Recognition of a plasmid stabilization system protein by a nanobody

The target, a plasmid stabilization system protein from Pseudomonadota: MRLLWRPSAEEDRRAIFLYIATDNIAAAEALDDRIASCARQLLDFPGSGREGRISNTRELVIPGTRYLIVYSASQETTEIIRVLHTAQKWPPDEDSPEN

The starting nanobody: QVQLVESGGGLVQVGGSLRLSCVVSGSIDTYDSMGWYRQAPGKRREMVADISNSGNPIYAGSVKGRFTISRDNAKKTSYLQMNNVKPEDTGVYYCRLFGDGGYWGQGTQVTVSS

The site was largely helical, with charged residues (Glu10, Arg13, Arg14, Glu29, Asp32) alongside a hydrophobic patch (Phe17, Leu18, Ile25) and Trp5 on a strand. The binder's CDR1 lay against Trp5 and Glu10, its CDR2 against Arg14, and its CDR3 across Arg13, Arg14, Phe17 and Asp32. Its framework also met the hydrophobic patch.

Nothing was measured in a laboratory: all structures and outcomes were computed by a prediction model. Residues are numbered sequentially along each chain, not by an antibody scheme. Each mutant was made from, and compared with, the best design so far, called the template. All mutations were in the binder.

1. S52W replaced a CDR2 serine that rested against the target's Arg14. Predicted binding dropped, and the template was kept. The mutant could not be placed on the target with confidence. An indole ring was probably too bulky for the space the serine had occupied.

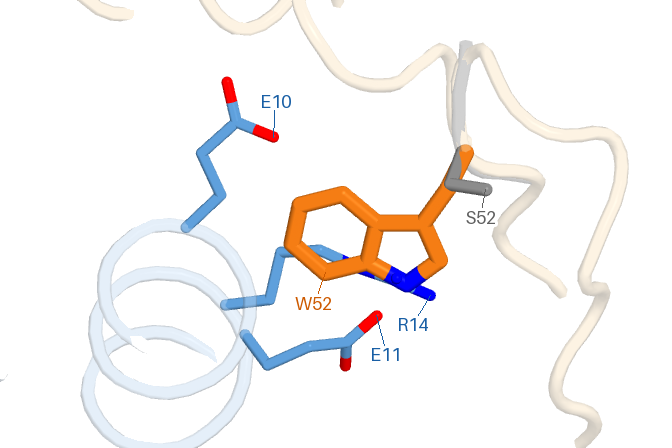
S52W overlaid on the template's pose near the target's Glu10, Glu11 and Arg14, with the old side chain gray, the new one orange and target residues blue. Dashes in these pictures mark polar contacts in a single prediction; the text follows the consensus of the predictions, so the two can differ.

2. T30Y altered a CDR1 threonine with no stable contact to the target. The modelled grip stayed about as it was, and the mutation was not retained. Tyr30 found no partner either. The binder's Tyr31 left Trp5 and Glu10, its Asp32 approached the like-charged Glu10, and its Arg96 gained a salt bridge to the target's Asp32. These changes may have offset one another.

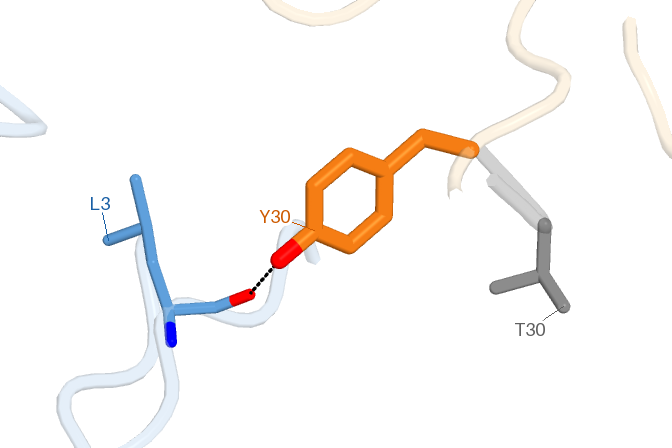
T30Y near the target's Leu3, with the template overlaid on the mutant's pose.

3. S52Y put a phenol in place of the serine beside the target's Arg14. It lowered the predicted affinity and was discarded. As with tryptophan, no reliable pose emerged. Aromatic rings often stack well on arginine, but here there seemed to be too little room for one.

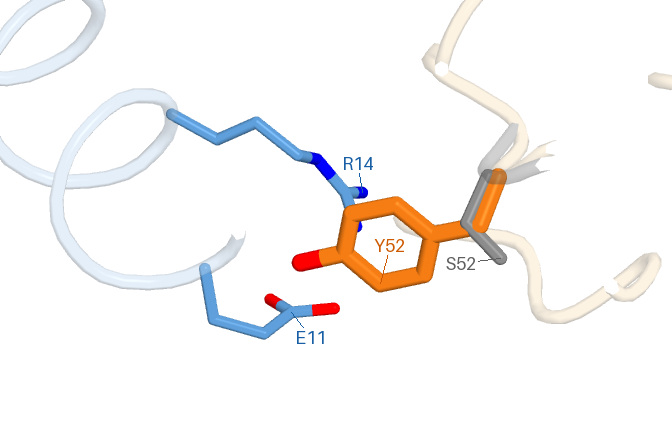
S52Y overlaid on the template's pose near the target's Glu11 and Arg14.

4. S33R/S52H/D100K changed all three CDRs. Ser52 had lain against the target's Arg14, Ser33 had grazed it, and Asp100 had grazed Arg13 and Arg40. Applied to the template, the set disfavored computed binding and was dropped. The docking became uncertain. Added positive charge facing arginines and another ring at position 52 were both plausible causes, but could not be separated.

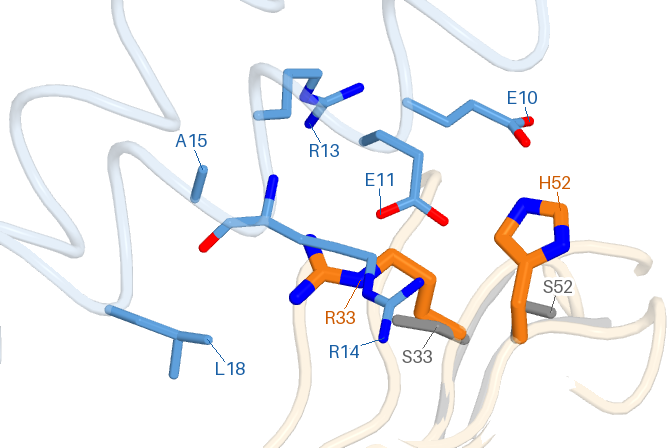
S33R and S52H overlaid on the template's pose near target residues including Glu10, Arg13 and Arg14.

5. N53S shortened a CDR2 asparagine that had no lasting contact with the target. The mutant was predicted to bind more tightly and became the template. Ser53 hydrogen-bonded to the target's Glu10 through both backbone and side chain, a common way for serine to hold a carboxylate and the likely source of the gain. The binder's Arg96 also paired with the target's Asp32. Meanwhile Tyr31 left Trp5 and Glu10, Phe98 left Arg14, and the binder's Asp32 moved against Glu10.

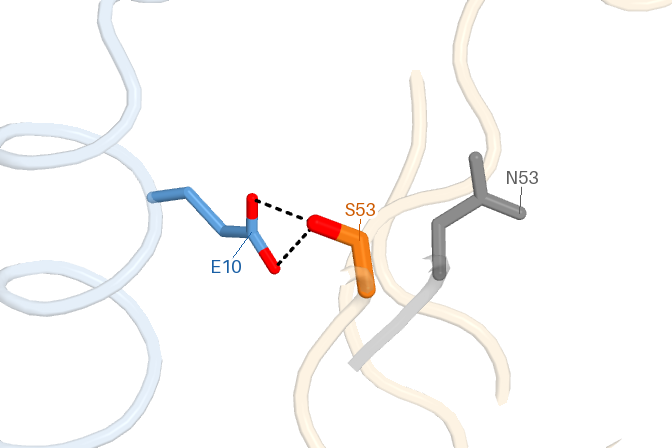
N53S beside the target's Glu10.

6. D50N/I51V/R96E changed Asp50, which formed a salt bridge with the target's Arg14, and Ile51, which only brushed that residue. It also changed Arg96, which lay on Phe17 and paired with the target's Asp32. The mutant underperformed the template by a wide margin in the model and was rejected. It had no dependable pose. Neutralizing one salt bridge partner and reversing the charge of another probably did the harm, though no mutation was isolated.

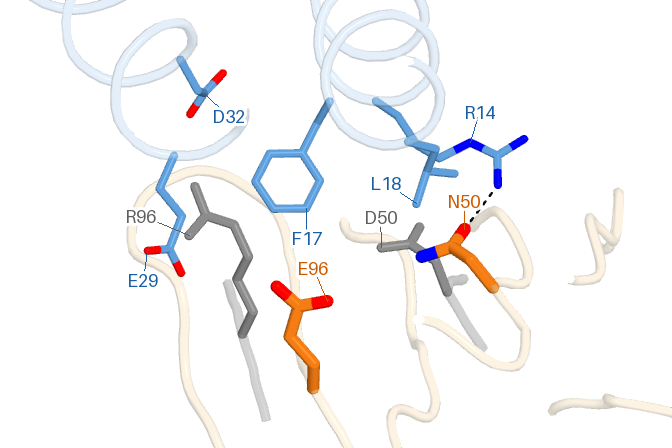
D50N and R96E near the target's Arg14, Phe17, Leu18, Glu29 and Asp32.

7. D100P was tried at a CDR3 aspartate whose backbone hydrogen-bonded to the target's Arg40. Binding fell, per the model, and the template stood. Pro100 merely skimmed Arg13. The Arg40 bond, the Ser53 backbone bond to Glu10 and the Arg96 salt bridge were lost, while Asp50 and Ser52 gained contacts around Arg14. In this template, replacing the aspartate apparently disturbed the fit well beyond its own loop.

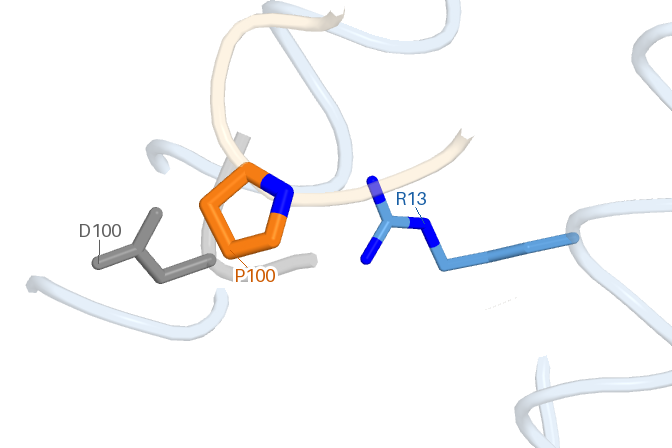
D100P beside the target's Arg13.

8. S53N/N56S/I58D altered CDR2, where Ser53 held the target's Glu10, the Asn56 backbone bonded to Arg14, and Ile58 leaned on Arg14. The predicted grip was essentially unchanged, so the template stayed. Asn53 let go of Glu10, Ser56 preserved the backbone bond, and Asp58 formed a salt bridge with Arg14 while touching Leu18. The new ion pair may have compensated for the loss at Glu10.

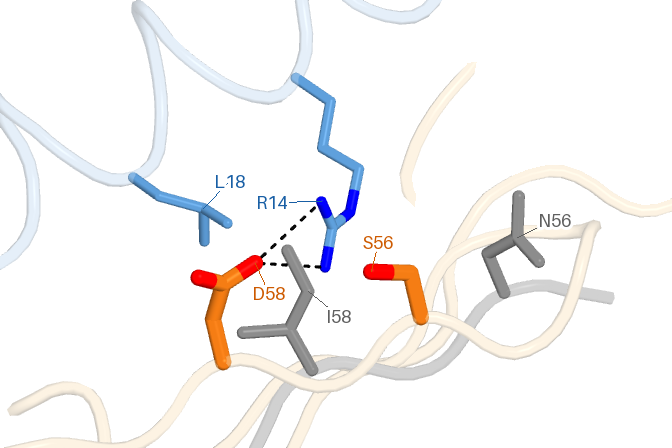
I58D and N56S near the target's Arg14 and Leu18.

9. D100Q put a longer, neutral side chain on the residue whose backbone met the target's Arg40. It reduced the computed affinity and was not kept. Gln100 had no persistent contact, Ser53 lost its backbone bond to Glu10, and Met47 left Leu18. Since glutamine and proline both gave up the Arg40 bond, aspartate may have helped position this template's loop near that positive charge.

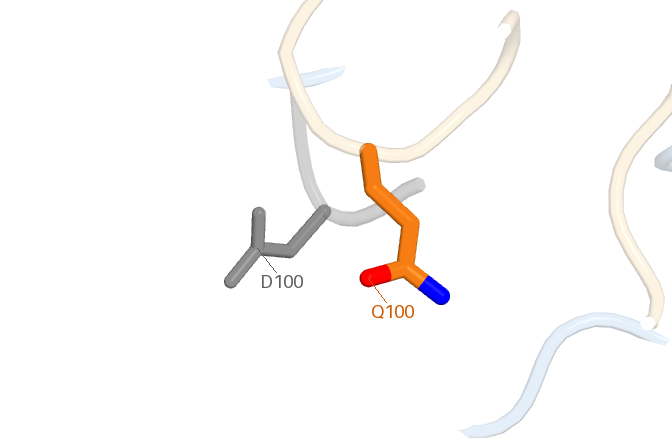
D100Q, with no target residue close enough to be drawn.

10. T30S/N56S/G101D changed Thr30, which had no regular partner, Asn56, whose backbone bonded to the target's Arg14, and Gly101, which lightly touched Arg13, Ala36 and Arg40. Together they disfavored predicted binding and were set aside. Ser56 kept its bond, but neither Ser30 nor Asp101 engaged the target. The pose shifted, costing the Ser53 backbone bond to Glu10 and the Met47 contact with Leu18. The shift could not be traced to one mutation.

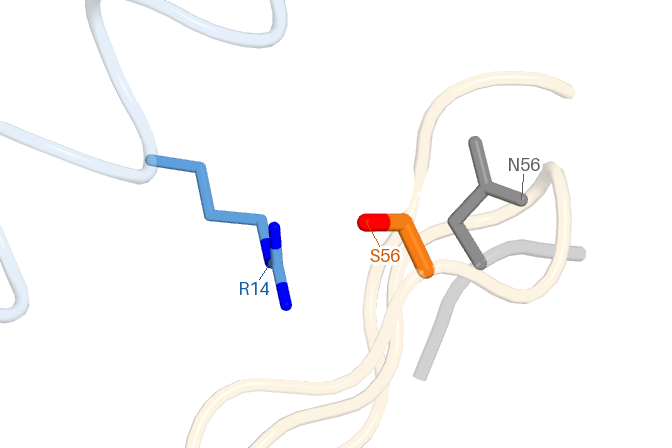
N56S beside the target's Arg14.

11. R96I replaced the CDR3 arginine that lay on the target's Phe17 and paired with its Asp32. The mutant was expected to bind far less tightly, and the template remained. The model found no convincing placement. Arginine offers both a long surface for an aromatic ring and a positive tip for a carboxylate. Isoleucine lacks that reach and charge, as did the earlier glutamate.

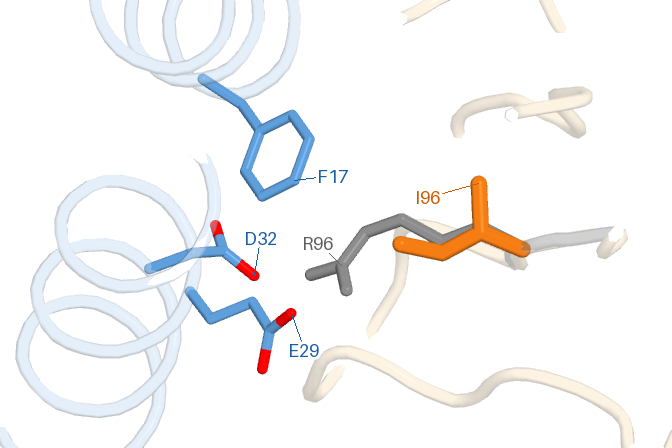
R96I overlaid on the template's pose near the target's Phe17, Glu29 and Asp32.

12. G101R placed a long, basic side chain where glycine had grazed the target's Arg13, Ala36 and Arg40. The mutant far outperformed the template in predicted binding and replaced it. Arg101 itself made only glancing contact with Arg13, Asp33 and Ala36, too little to explain so large a gain. Elsewhere, the binder's Ser33 gained a hydrogen bond to Glu10, and Phe98 returned to Arg14. Attraction to the target's Asp33 or a better-seated loop may have contributed.

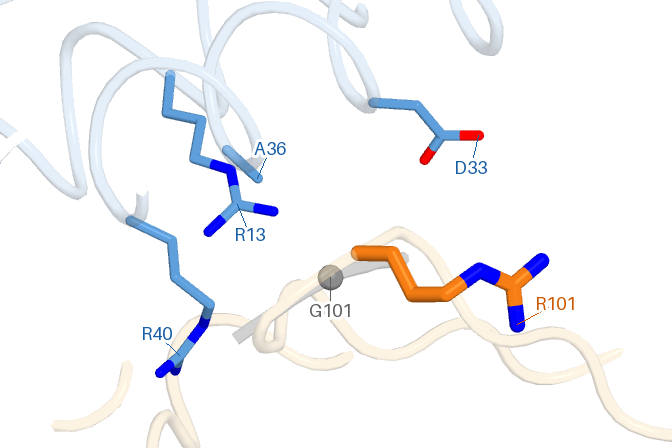
G101R near the target's Arg13, Asp33, Ala36 and Arg40.

13. T30Y/S52A/N56S was tried next. Thr30 now brushed the target's Trp5 and Arg13, Ser52 brushed Glu10, Glu11 and Arg14, and the Asn56 backbone bonded to Arg14. Modelled binding dropped, and the mutant was abandoned. Tyr30 lay against Trp5 and hydrogen-bonded to it, but Ala52 and Ser56 only skimmed Arg14. The binder's Ser33 lost its hydrogen bonds to Glu10, and Ser53 lost its backbone bond there. These losses probably outweighed the new aromatic contact.

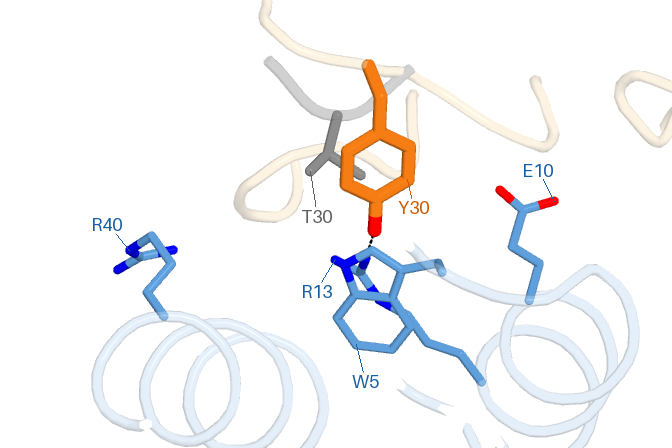
T30Y near the target's Trp5, Glu10, Arg13 and Arg40.

14. T30Y alone altered the same threonine at the edge of the target's Trp5 and Arg13. The predicted grip was greatly loosened, and the template was retained. Tyr30 made no stable contact, and the same bonds from Ser33 and Ser53 to Glu10 disappeared. A mutation that had been neutral in the starting design was costly here, perhaps because there was now a hydrogen-bond network around Glu10 to disrupt.

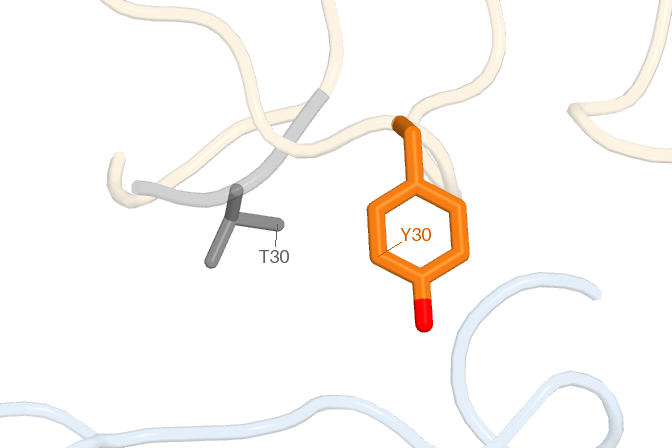
T30Y with the template overlaid on the mutant's pose and no target residue close enough to be drawn.

15. T30Y/D32G/D100P changed Thr30, still brushing the target's Trp5 and Arg13, and the binder's Asp32, which pressed against the like-charged Glu10. It also changed Asp100, by now only in light contact with Ala36 and Arg40. The combination raised the predicted affinity and became the template. Tyr30 settled against Trp5 and hydrogen-bonded to Glu10, while Gly32 and Pro100 scarcely met the target. Ser33 gave up a bond to Glu10, and Trp104 traded its bond to Glu29 for contact with Phe17. Glycine may have relieved repulsion and freed CDR1 to seat the tyrosine, and proline no longer had an Arg40 bond to displace. No mutation could be credited individually.

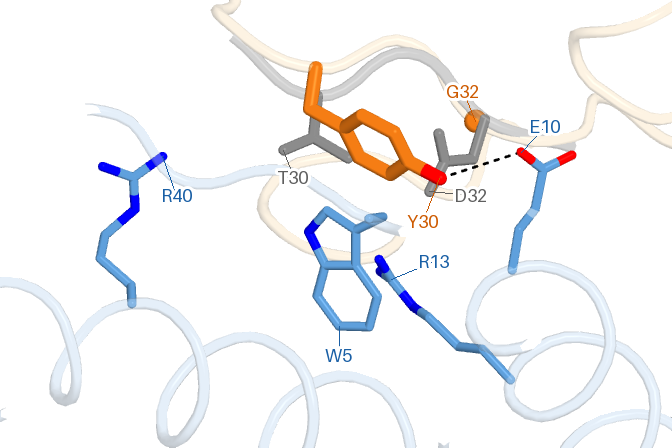
T30Y and D32G near the target's Trp5, Glu10, Arg13 and Arg40.

16. G99K added a side chain to the CDR3 glycine whose backbone bonded to the target's Arg13. It strongly disfavored computed binding and was not adopted. Lys99 formed a salt bridge with Glu10 but sat close to the like-charged Arg13, and the backbone bond was lost. The pose shifted, taking Tyr30 off Trp5 and Tyr37 off Phe17 and Leu18. The new ion pair apparently could not repay the loss of the close approach that glycine allowed.

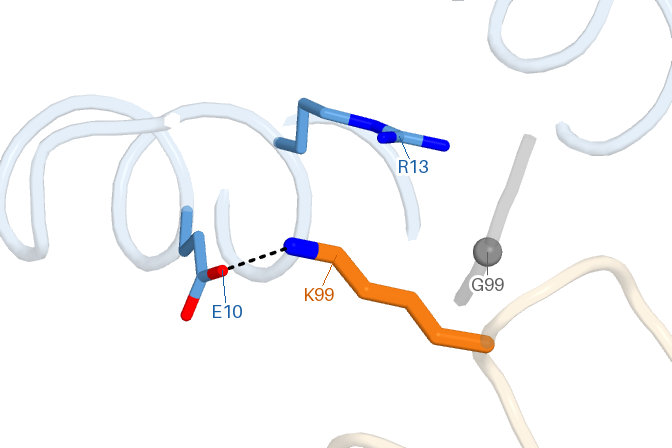
G99K near the target's Glu10 and Arg13.

17. F98Y/P100T/R101G changed CDR3. Phe98 nestled among the target's Arg13, Arg14, Phe17 and Asp32, Pro100 grazed Ala36 and Arg40, and Arg101 grazed Arg13, Asp33 and Ala36. The mutant was predicted to bind much less tightly and was discarded. Tyr98 and Thr100 kept their predecessors' contacts, and Gly101 gained a backbone bond to Arg13, so the contacts did not explain the decline. Given mutant 12, losing Arg101 was a likely contributor, though the other mutations may also have mattered.

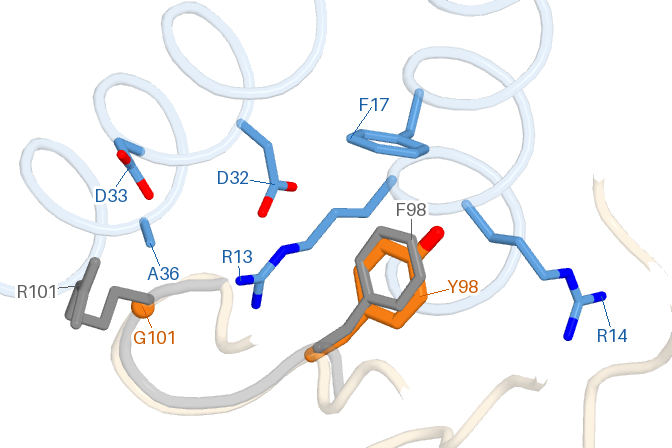
F98Y and R101G near target residues including Arg13, Arg14, Phe17 and Asp33.

The best design overall was mutant 15, which carried T30Y/D32G/N53S/D100P/G101R. It had a confidently modelled interface and was predicted to bind far better than the starting nanobody.

Its sequence: QVQLVESGGGLVQVGGSLRLSCVVSGSIDYYGSMGWYRQAPGKRREMVADISSSGNPIYAGSVKGRFTISRDNAKKTSYLQMNNVKPEDTGVYYCRLFGPRGYWGQGTQVTVSS

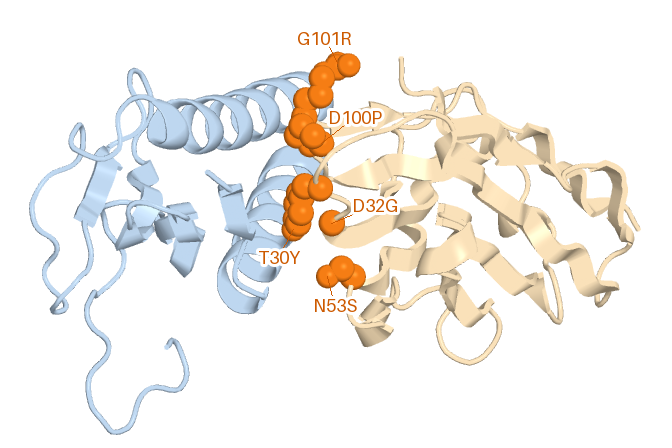
The final complex, with the target pale blue, the binder pale orange and the side chains that differ from the start as orange spheres.

On this target, the predictions favored a core in which the binder's Phe98 lay among Arg13, Arg14, Phe17 and Asp32, flanked by complementary charges: Asp50 toward the target's Arg14, and Arg96 across Phe17 toward the target's Asp32. Framework residues Tyr37, Arg45, Met47 and Trp104 covered the hydrophobic patch. At the rim, the binder's Asp29 and Arg44 paired with Arg40 and Asp23, although these pairs were never tested by mutation.

The target's Glu10 was best served by hydrogen-bond donors, notably serine at binder position 53. The predictions also favored serine over large rings at 52, glycine over lysine at 99, and arginine at 101 despite its sparse contacts. Tyrosine at 30 and proline at 100 appeared in an improved design only together and with glycine at 32. The changes to avoid were bulk at 52, loss of the long basic side chain at 96, and new contacts gained at the expense of the backbone bonds to the target's Glu10 and Arg13.